# Recognition of a bacterial TfoX-domain protein by a nanobody

An aspartate stands at the head of an acidic loop in the target, a bacterial TfoX N-terminal domain-containing protein. The starting nanobody meets its carboxylate from both the framework and CDR3, the third complementarity-determining loop.

Target sequence: MNPSFASAIAPLFSDGDARCMGGMGVMLRDFVYMADPAGDDVYADHANARHVLARLKGQETPRMPPGGTPWADEKIALFEAWMRAWQP

Starting nanobody: QWQLVESGGGLVQAGGSLRLSCTASGFTSSEAIVGWYRQTAGNEREWVAWIKRGDITGYADSVKGRFTISRDNAKNTVYLQMNSLKPEDTAVYYCAARSSRPTAGYYKYYWGQGTPVTVSS

Folding the sequences together gives this model.
Amino acid sequence: MNPSFASAIAPLFSDGDARCMGGMGVMLRDFVYMADPAGDDVYADHANARHVLARLKGQETPRMPPGGTPWADEKIALFEAWMRAWQP
Amino acid sequence: QWQLVESGGGLVQAGGSLRLSCTASGFTSSEAIVGWYRQTAGNEREWVAWIKRGDITGYADSVKGRFTISRDNAKNTVYLQMNSLKPEDTAVYYCAARSSRPTAGYYKYYWGQGTPVTVSS
Repeated sequence: MNPSFASAIAPLFSDGDARCMGGMGVMLRDFVYMADPAGDDVYADHANARHVLARLKGQETPRMPPGGTPWADEKIALFEAWMRAWQP
Repeated sequence: QWQLVESGGGLVQAGGSLRLSCTASGFTSSEAIVGWYRQTAGNEREWVAWIKRGDITGYADSVKGRFTISRDNAKNTVYLQMNSLKPEDTAVYYCAARSSRPTAGYYKYYWGQGTPVTVSS
């Protein structure tokens, strides 16, 4: 059973973080953006989501949430679970 | 300034073909991720195909085997060849580009204005 983006993932981001990151082009609550299958120079596929996950885990800079408390392990695990099937 | 202009849309019978073009200016399309997306009225935009450096491509399952994305670097243009068209392919088709480099984590999409495609039964 894989979580849905709309019901399980999009609500994990605060309104402020979504707005802030959206101004920089990272559309955290947009399924088309977050589930986009395209890779980049770093990731072979789904690069947008993989960069977000890496920043949530502190593996890329700048860390997410911007200026806020790091996500708890269970939130990160839920995001990782969604990434297994990319359900809308 | 990154700009994209789509062309080649129109009305075509089911089973027919169209080739869409996405001409880039202000950047070199072979150094970006360029994708095609489509949108029907009342629905969210959906991904169709993408191409990145090295002519590495991907396709949505609904179009695999029917659509081909390609690039002509001399014309700075990305194409979507659409064969075996079905009425459910009716949509406004958009191209979009973004940097392939994740520097500072910014992946702003630059969108064209769209080209309508109607597939009649």

All structures and effects on binding described here are inferred by computation, not measured. Residues are numbered sequentially along each chain, not by an antibody scheme.

The aspartate is target D36, and its loop continues through P37, A38, G39, D40 and D41. The nanobody's CDR2 lies along this loop, while CDR3 also reaches target M24, Y33, N48 and H51. Each mutant makes one replacement in the nanobody and is compared with the parent sequence, the best design up to that point.

## 1. R98Y

In CDR3, R98 forms a salt bridge with target D36. Replacing it with tyrosine is predicted to be very harmful. No reliable bound arrangement emerges, so the new contacts are unknown. A flexible, positive side chain probably suits these acidic surroundings better than a neutral ring.

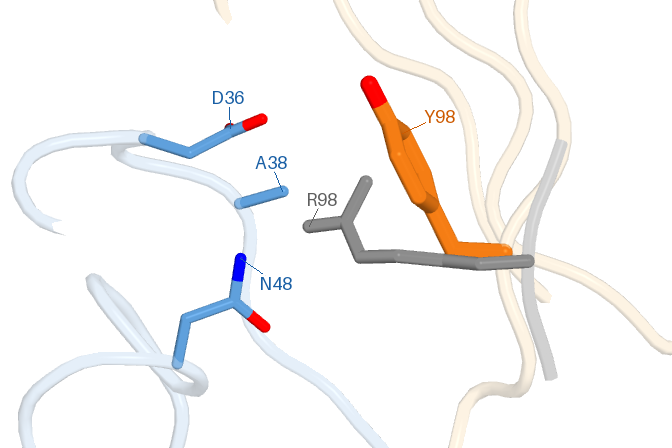
R98Y laid onto the parent's pose, with the old side chain gray, the new one orange and target D36, A38 and N48 blue. Here and below, any dashes link polar atoms that lie close in one sampled model; the text counts only contacts that most of the models share.

## 2. Y109F

Y109 of CDR3 rests against target Y33 and hydrogen-bonds to target D36 and N48. With phenylalanine in its place, predicted binding is greatly reduced, and the nanobody cannot be placed with confidence. Only the hydroxyl has been removed, which suggests that its hydrogen bonds anchor the loop.

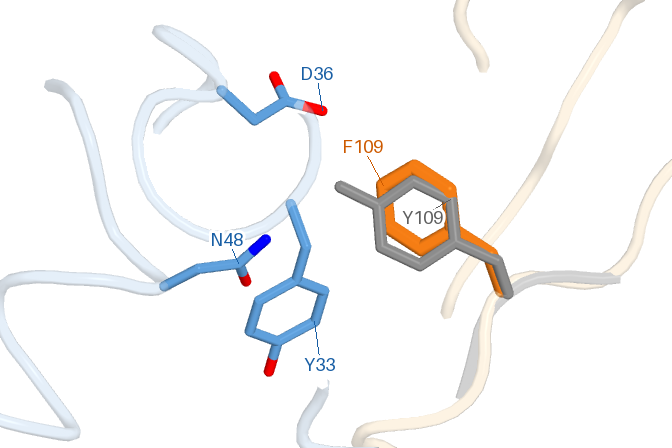
Y109F superimposed on the parent's pose, beside target Y33, D36 and N48.

## 3. I33V

I33 in CDR1 lies against target D40, and valine shortens it by one carbon. Predicted binding is greatly improved, and I33V joins the parent sequence.

V33 still touches target D40. Framework W47 gains contact with target D36, while binder S100 trades a side-chain hydrogen bond to target D41 for simple packing. The smaller residue may let the acidic loop settle closer while preserving the branched shape that suits a β-strand.

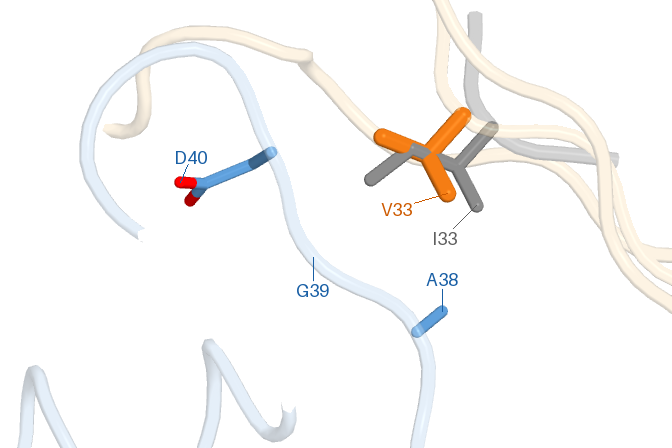
I33V beside target A38, G39 and D40.

## 4. Y109H

Histidine offers a smaller, polar ring in place of binder Y109, the partner of target Y33, D36 and N48. The replacement is expected to hurt badly. H109 keeps the contact with Y33 and the hydrogen bond to N48 but loses the bond to D36. It is probably too short to bridge the polar groups as tyrosine does.

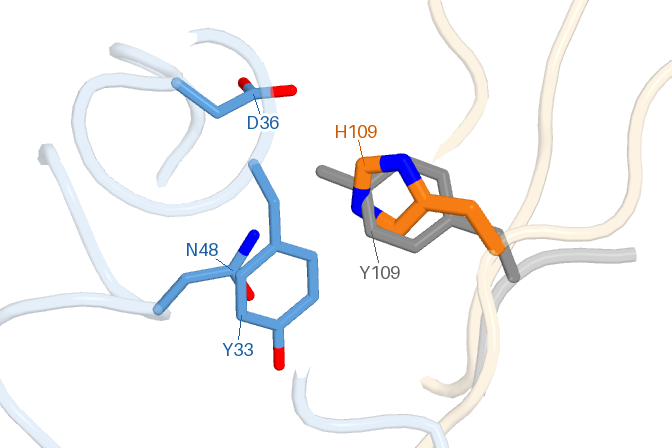
Y109H with target Y33, D36 and N48.

## 5. S100Y

S100 in CDR3 touches target D41 and pairs with it backbone to backbone. Tyrosine here sharply reduces predicted binding, leaving no dependable model of the complex. Backbone pairing brings the chains close together, and there is probably no room for a large ring.

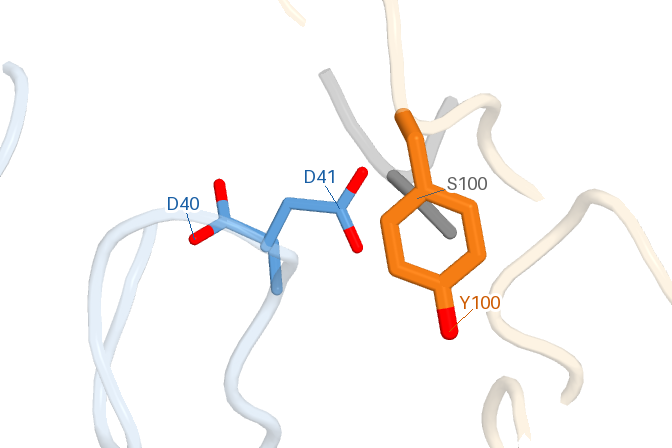
S100Y next to target D40 and D41.

## 6. Y109R

This mutant puts a positive charge where binder Y109 meets target Y33, D36 and N48. It is predicted to be strongly harmful. R109 forms a salt bridge with D36 but gives up Y33 and N48. Binder R98 gains a hydrogen bond to the backbone of target A38, while framework W47 loses its packing against target F31, V32 and A35. Charge pairing apparently cannot make up for the fit of tyrosine.

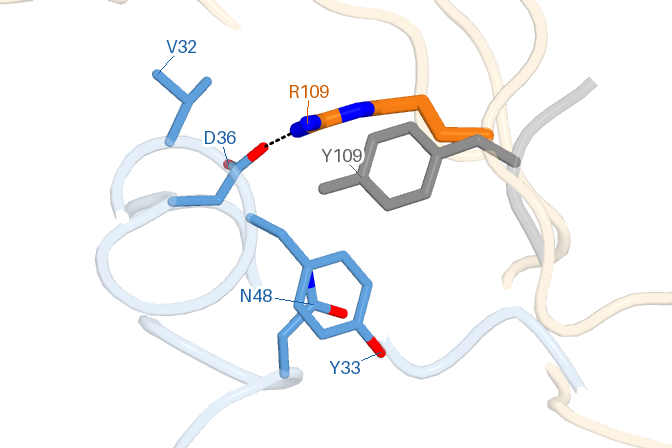
Y109R among target V32, Y33, D36 and N48.

## 7. K52V

K52 of CDR2 runs along target G39 and D40, donating a hydrogen bond to the D40 backbone. When it becomes valine, predicted binding falls steeply. The bound position is uncertain, but a short hydrocarbon can supply neither that bond nor a charge complementary to the loop, which may explain the loss.

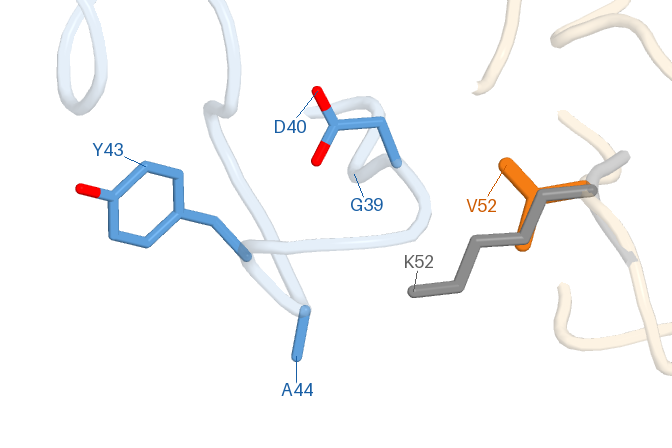
K52V near target G39, D40, Y43 and A44.

## 8. G105V

G105 in CDR3 only grazes target R55. Valine leaves predicted binding essentially unchanged, and the parent sequence keeps glycine. V105 makes no lasting contact, while binder S100 shifts from packing against target D41 to a side-chain hydrogen bond with it. In this parent, the added bulk seems to stay clear of the target.

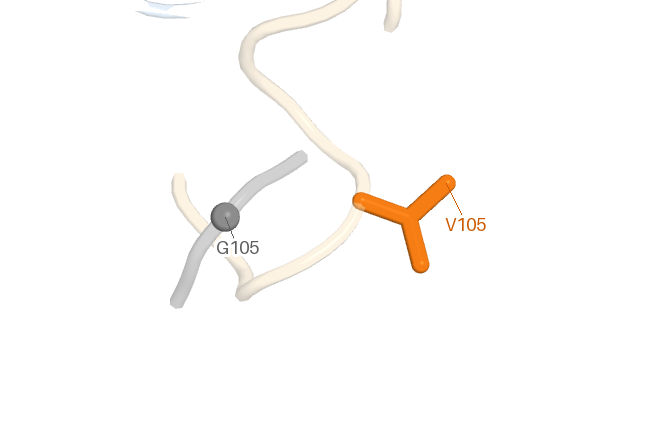
G105V with the old binder laid onto the new pose and no target residue near enough to draw.

## 9. K108P

K108 of CDR3 brushes target M24 and G25. Replacement by proline is expected to help, and K108P is carried forward.

P108 touches the same residues just as lightly, but its neighbour Y107 now uses its backbone to hydrogen-bond with target Y33 and the backbone of target M24. Proline restricts backbone rotation and may hold CDR3 in a shape suited to these bonds. The gain comes even though binder R98 loses its salt bridge with target D36 and binder R101 its packing against target D41.

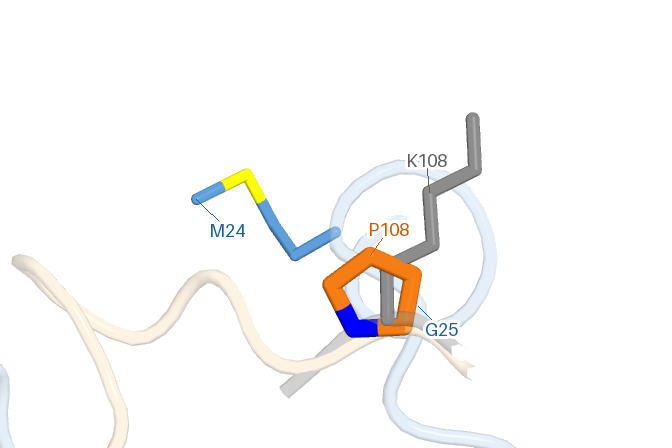
K108P alongside target M24 and G25.

## 10. W50M

W50 in CDR2 covers target P37 and A38. Methionine, also hydrophobic, is predicted to be very harmful here, and the mutant has no convincing bound position. This nonpolar stretch of the loop probably needs the broad, flat face of an indole, which a thin, flexible chain cannot offer.

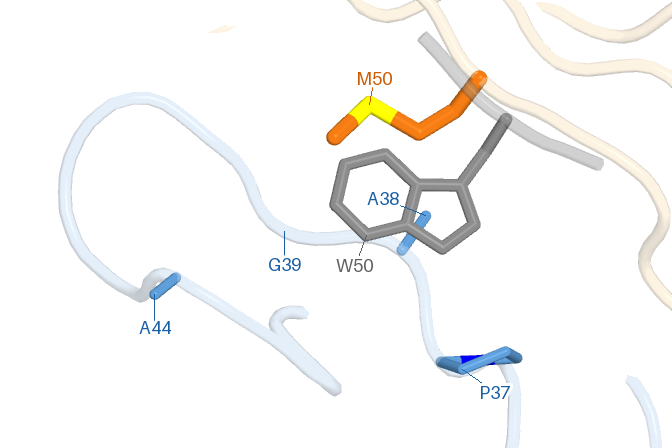
W50M with target P37, A38, G39 and A44.

## 11. Y106F

Y106 of CDR3 leans on target M24. Removing its hydroxyl is predicted to be harmless but brings no clear gain, so tyrosine stays. F106 makes the same contact, suggesting that the ring alone is enough to meet the methionine.

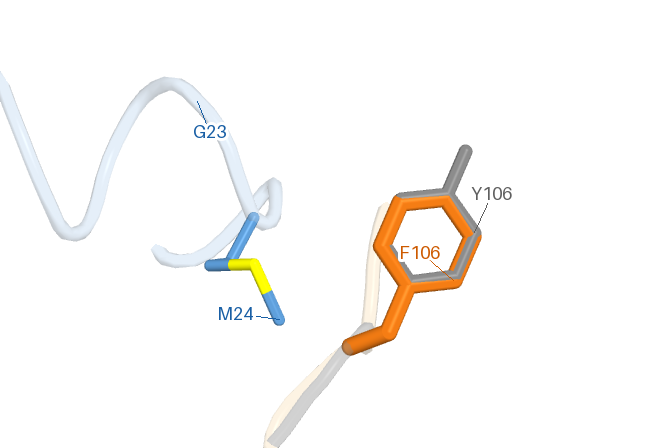
Y106F beside target G23 and M24.

## 12. G105V

In the parent sequence that now carries P108, binder G105 sits at the fringe of target M24, V26, R55 and P62. With valine, predicted binding is reduced. V105 settles against P62 and binder R98 regains its salt bridge with target D36. However, binder Y107 loses its backbone bonds to target M24 and Y33, and binder S100 its packing against target D41. The loop shape favored by proline seems less tolerant of valine than the earlier one.

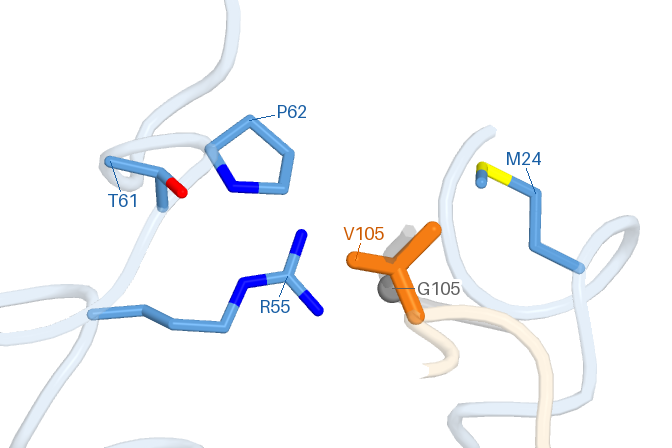
G105V near target M24, R55, T61 and P62.

## 13. Y107P

Y107 of CDR3 bonds through its backbone to target M24 and Y33, hydrogen-bonds to target D40 and rests on target H51. Proline is expected to hurt severely. P107 holds no stable contact, and binder S100 no longer packs against target D41. The likely cause is that proline removes both the phenolic side chain and the backbone NH.

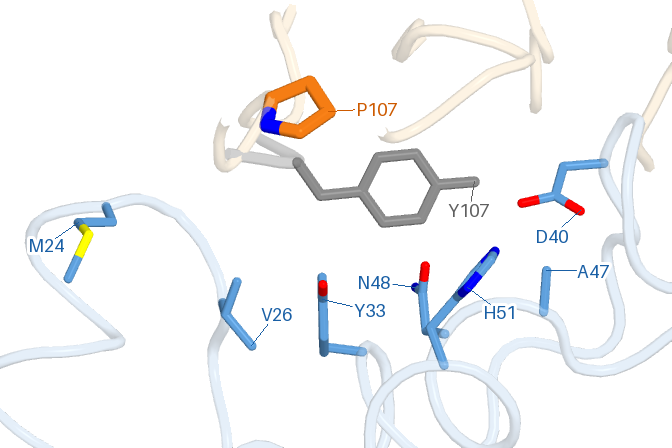
Y107P amid target M24, Y33, D40 and H51.

## 14. R98L

Binder R98 now hydrogen-bonds to target N48 and has no salt bridge with target D36. Leucine greatly reduces predicted binding and yields no trustworthy complex. Taken with R98Y, this suggests that arginine's value extends beyond a particular salt bridge to its reach, hydrogen bonding and charge near the acidic loop.

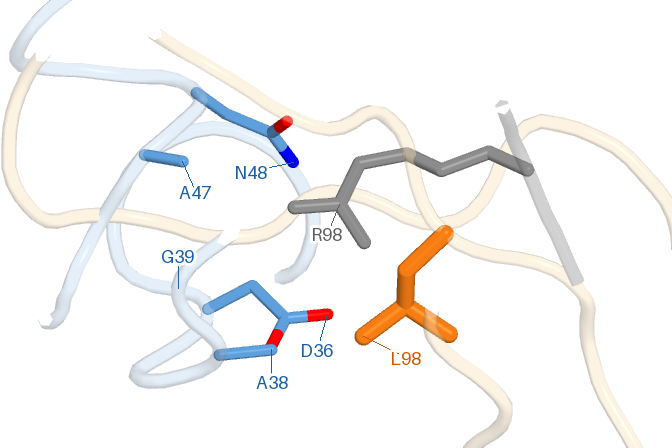
R98L laid onto the parent's pose, near target D36, A38 and N48.

## 15. P102Y

P102 in CDR3 sits against target H51. The change to tyrosine is predicted to be highly harmful. Y102 still touches H51, but binder S100 loses its packing against target D41, and binder Y107 its backbone bond to target Y33. Proline probably shapes the loop for these neighbours.

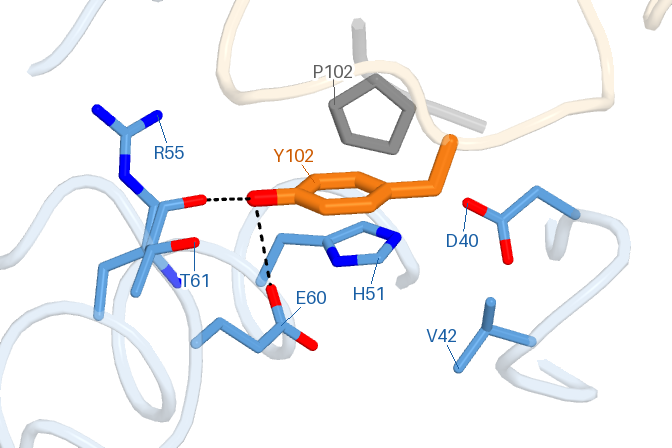
P102Y with target D40, V42, H51 and R55.

## 16. S100G

Glycine removes the side chain of binder S100, which touches target D41 and shares a backbone hydrogen bond with it. Predicted binding is improved, and S100G enters the parent sequence. G100 keeps only the backbone bond, so no new contact explains the gain. Glycine may ease a close approach, consistent with the result for tyrosine here.

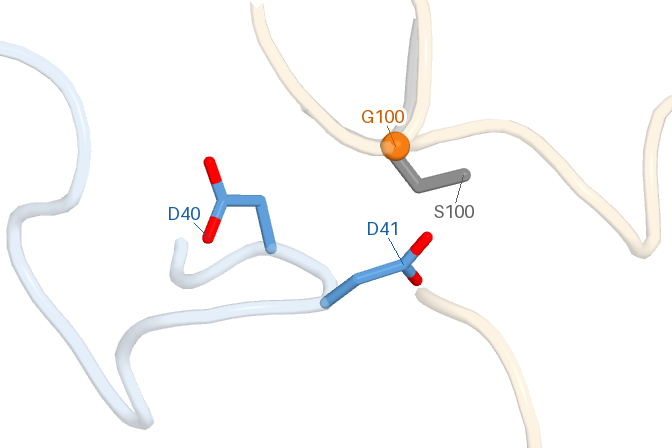
S100G next to target D40 and D41.

## 17. P102Y

With G100 in place, tyrosine again replaces binder P102, which still contacts target H51. Predicted binding is much reduced. Y102 keeps that contact and adds a hydrogen bond to target R55, and framework Y37 gains contact with target V32. Yet binder V33 parts from target D40, while target V32 loses its contact with framework E44 and its backbone bond to framework W47. Removing proline may shift how the whole nanobody sits.

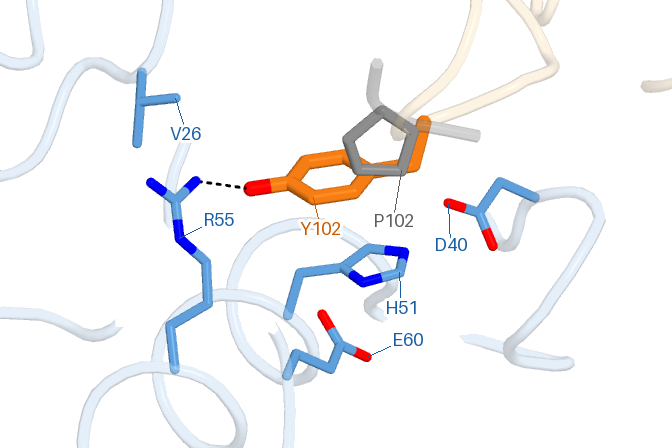
P102Y near target V26, D40, H51 and R55.

## 18. P102T

Threonine is close in size to binder P102, the residue lying against target H51. This replacement is expected to hurt greatly. T102 has no persistent partner. Framework Y37 again gains contact with target V32, but framework E44 and W47 lose contacts around target V32 and D36. Since both small and large replacements fare badly, the proline ring itself is probably what matters.

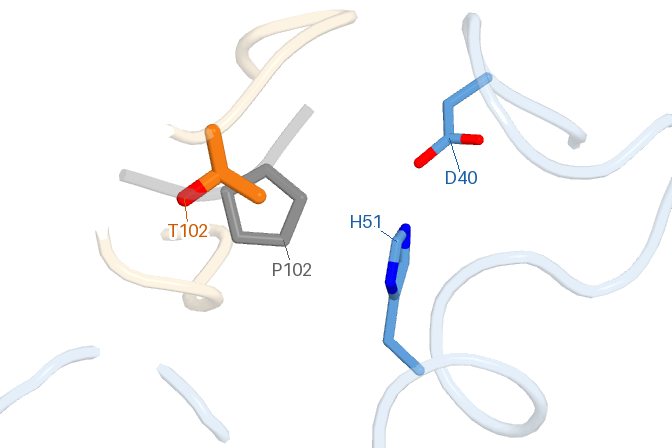
P102T beside target D40 and H51.

## 19. Y107I

Isoleucine retains a backbone NH where binder Y107 engages target M24, Y33, D40 and H51. It is predicted to be harmful. I107 still touches H51, and binder R53 gains packing against target D41, but the hydrogen bonds to target M24, Y33 and D40 disappear. Tyrosine's side chain appears both to reach D40 and to align its own backbone.

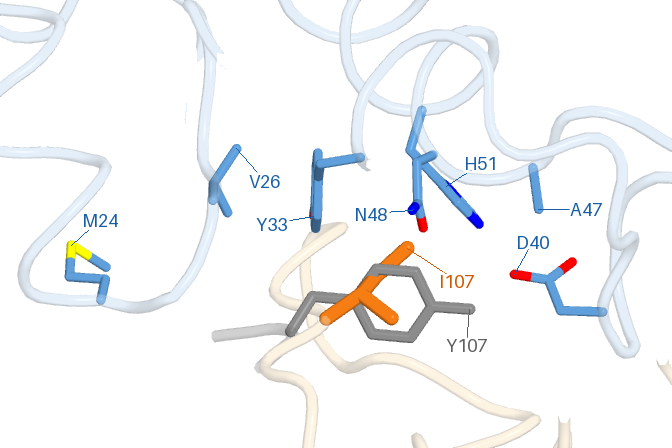
Y107I amid target M24, Y33, D40 and H51.

## The resulting design

The best design is I33V+S100G+K108P. Its predicted binding is greatly improved over the starting nanobody, and its interface is modelled with confidence.

Final sequence: QWQLVESGGGLVQAGGSLRLSCTASGFTSSEAVVGWYRQTAGNEREWVAWIKRGDITGYADSVKGRFTISRDNAKNTVYLQMNSLKPEDTAVYYCAARSGRPTAGYYPYYWGQGTPVTVSS

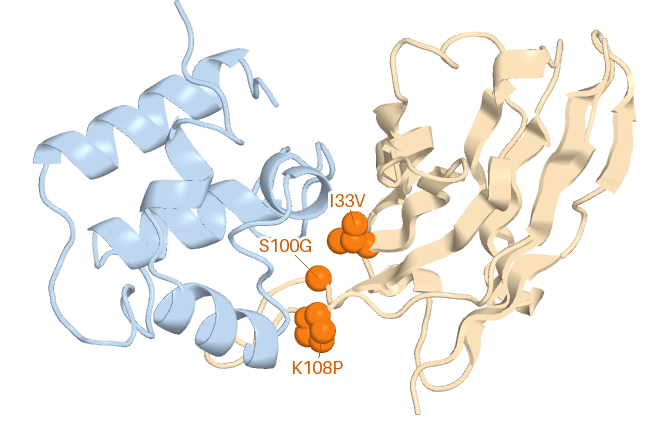
The final complex, with the target pale blue, the nanobody pale orange and the side chains changed by I33V+S100G+K108P as orange spheres.

## What the target wants

The predictions favor long, positive hydrogen-bond donors at binder positions 52 and 98, near the acidic loop, and tryptophan at 50 over target P37 and A38. They favor tyrosine at binder 109 to bridge target D36 and N48, and at binder 107 to reach target D40 while its backbone bonds to target M24 and Y33. At binder 106, phenylalanine serves as well as tyrosine.

Where the nanobody approaches target D40 and D41, the predictions prefer smaller residues, valine at 33 and glycine at 100. Prolines at binder 102 and 108 are also favored, probably because they shape CDR3.

The binder changes predicted to be worth avoiding are bulk at 100, valine at 105 once P108 is present, loss of P102, and replacements that keep only part of a key residue's chemistry, such as the ring of Y109 without its hydroxyl or the hydrophobicity of W50 without its flat face.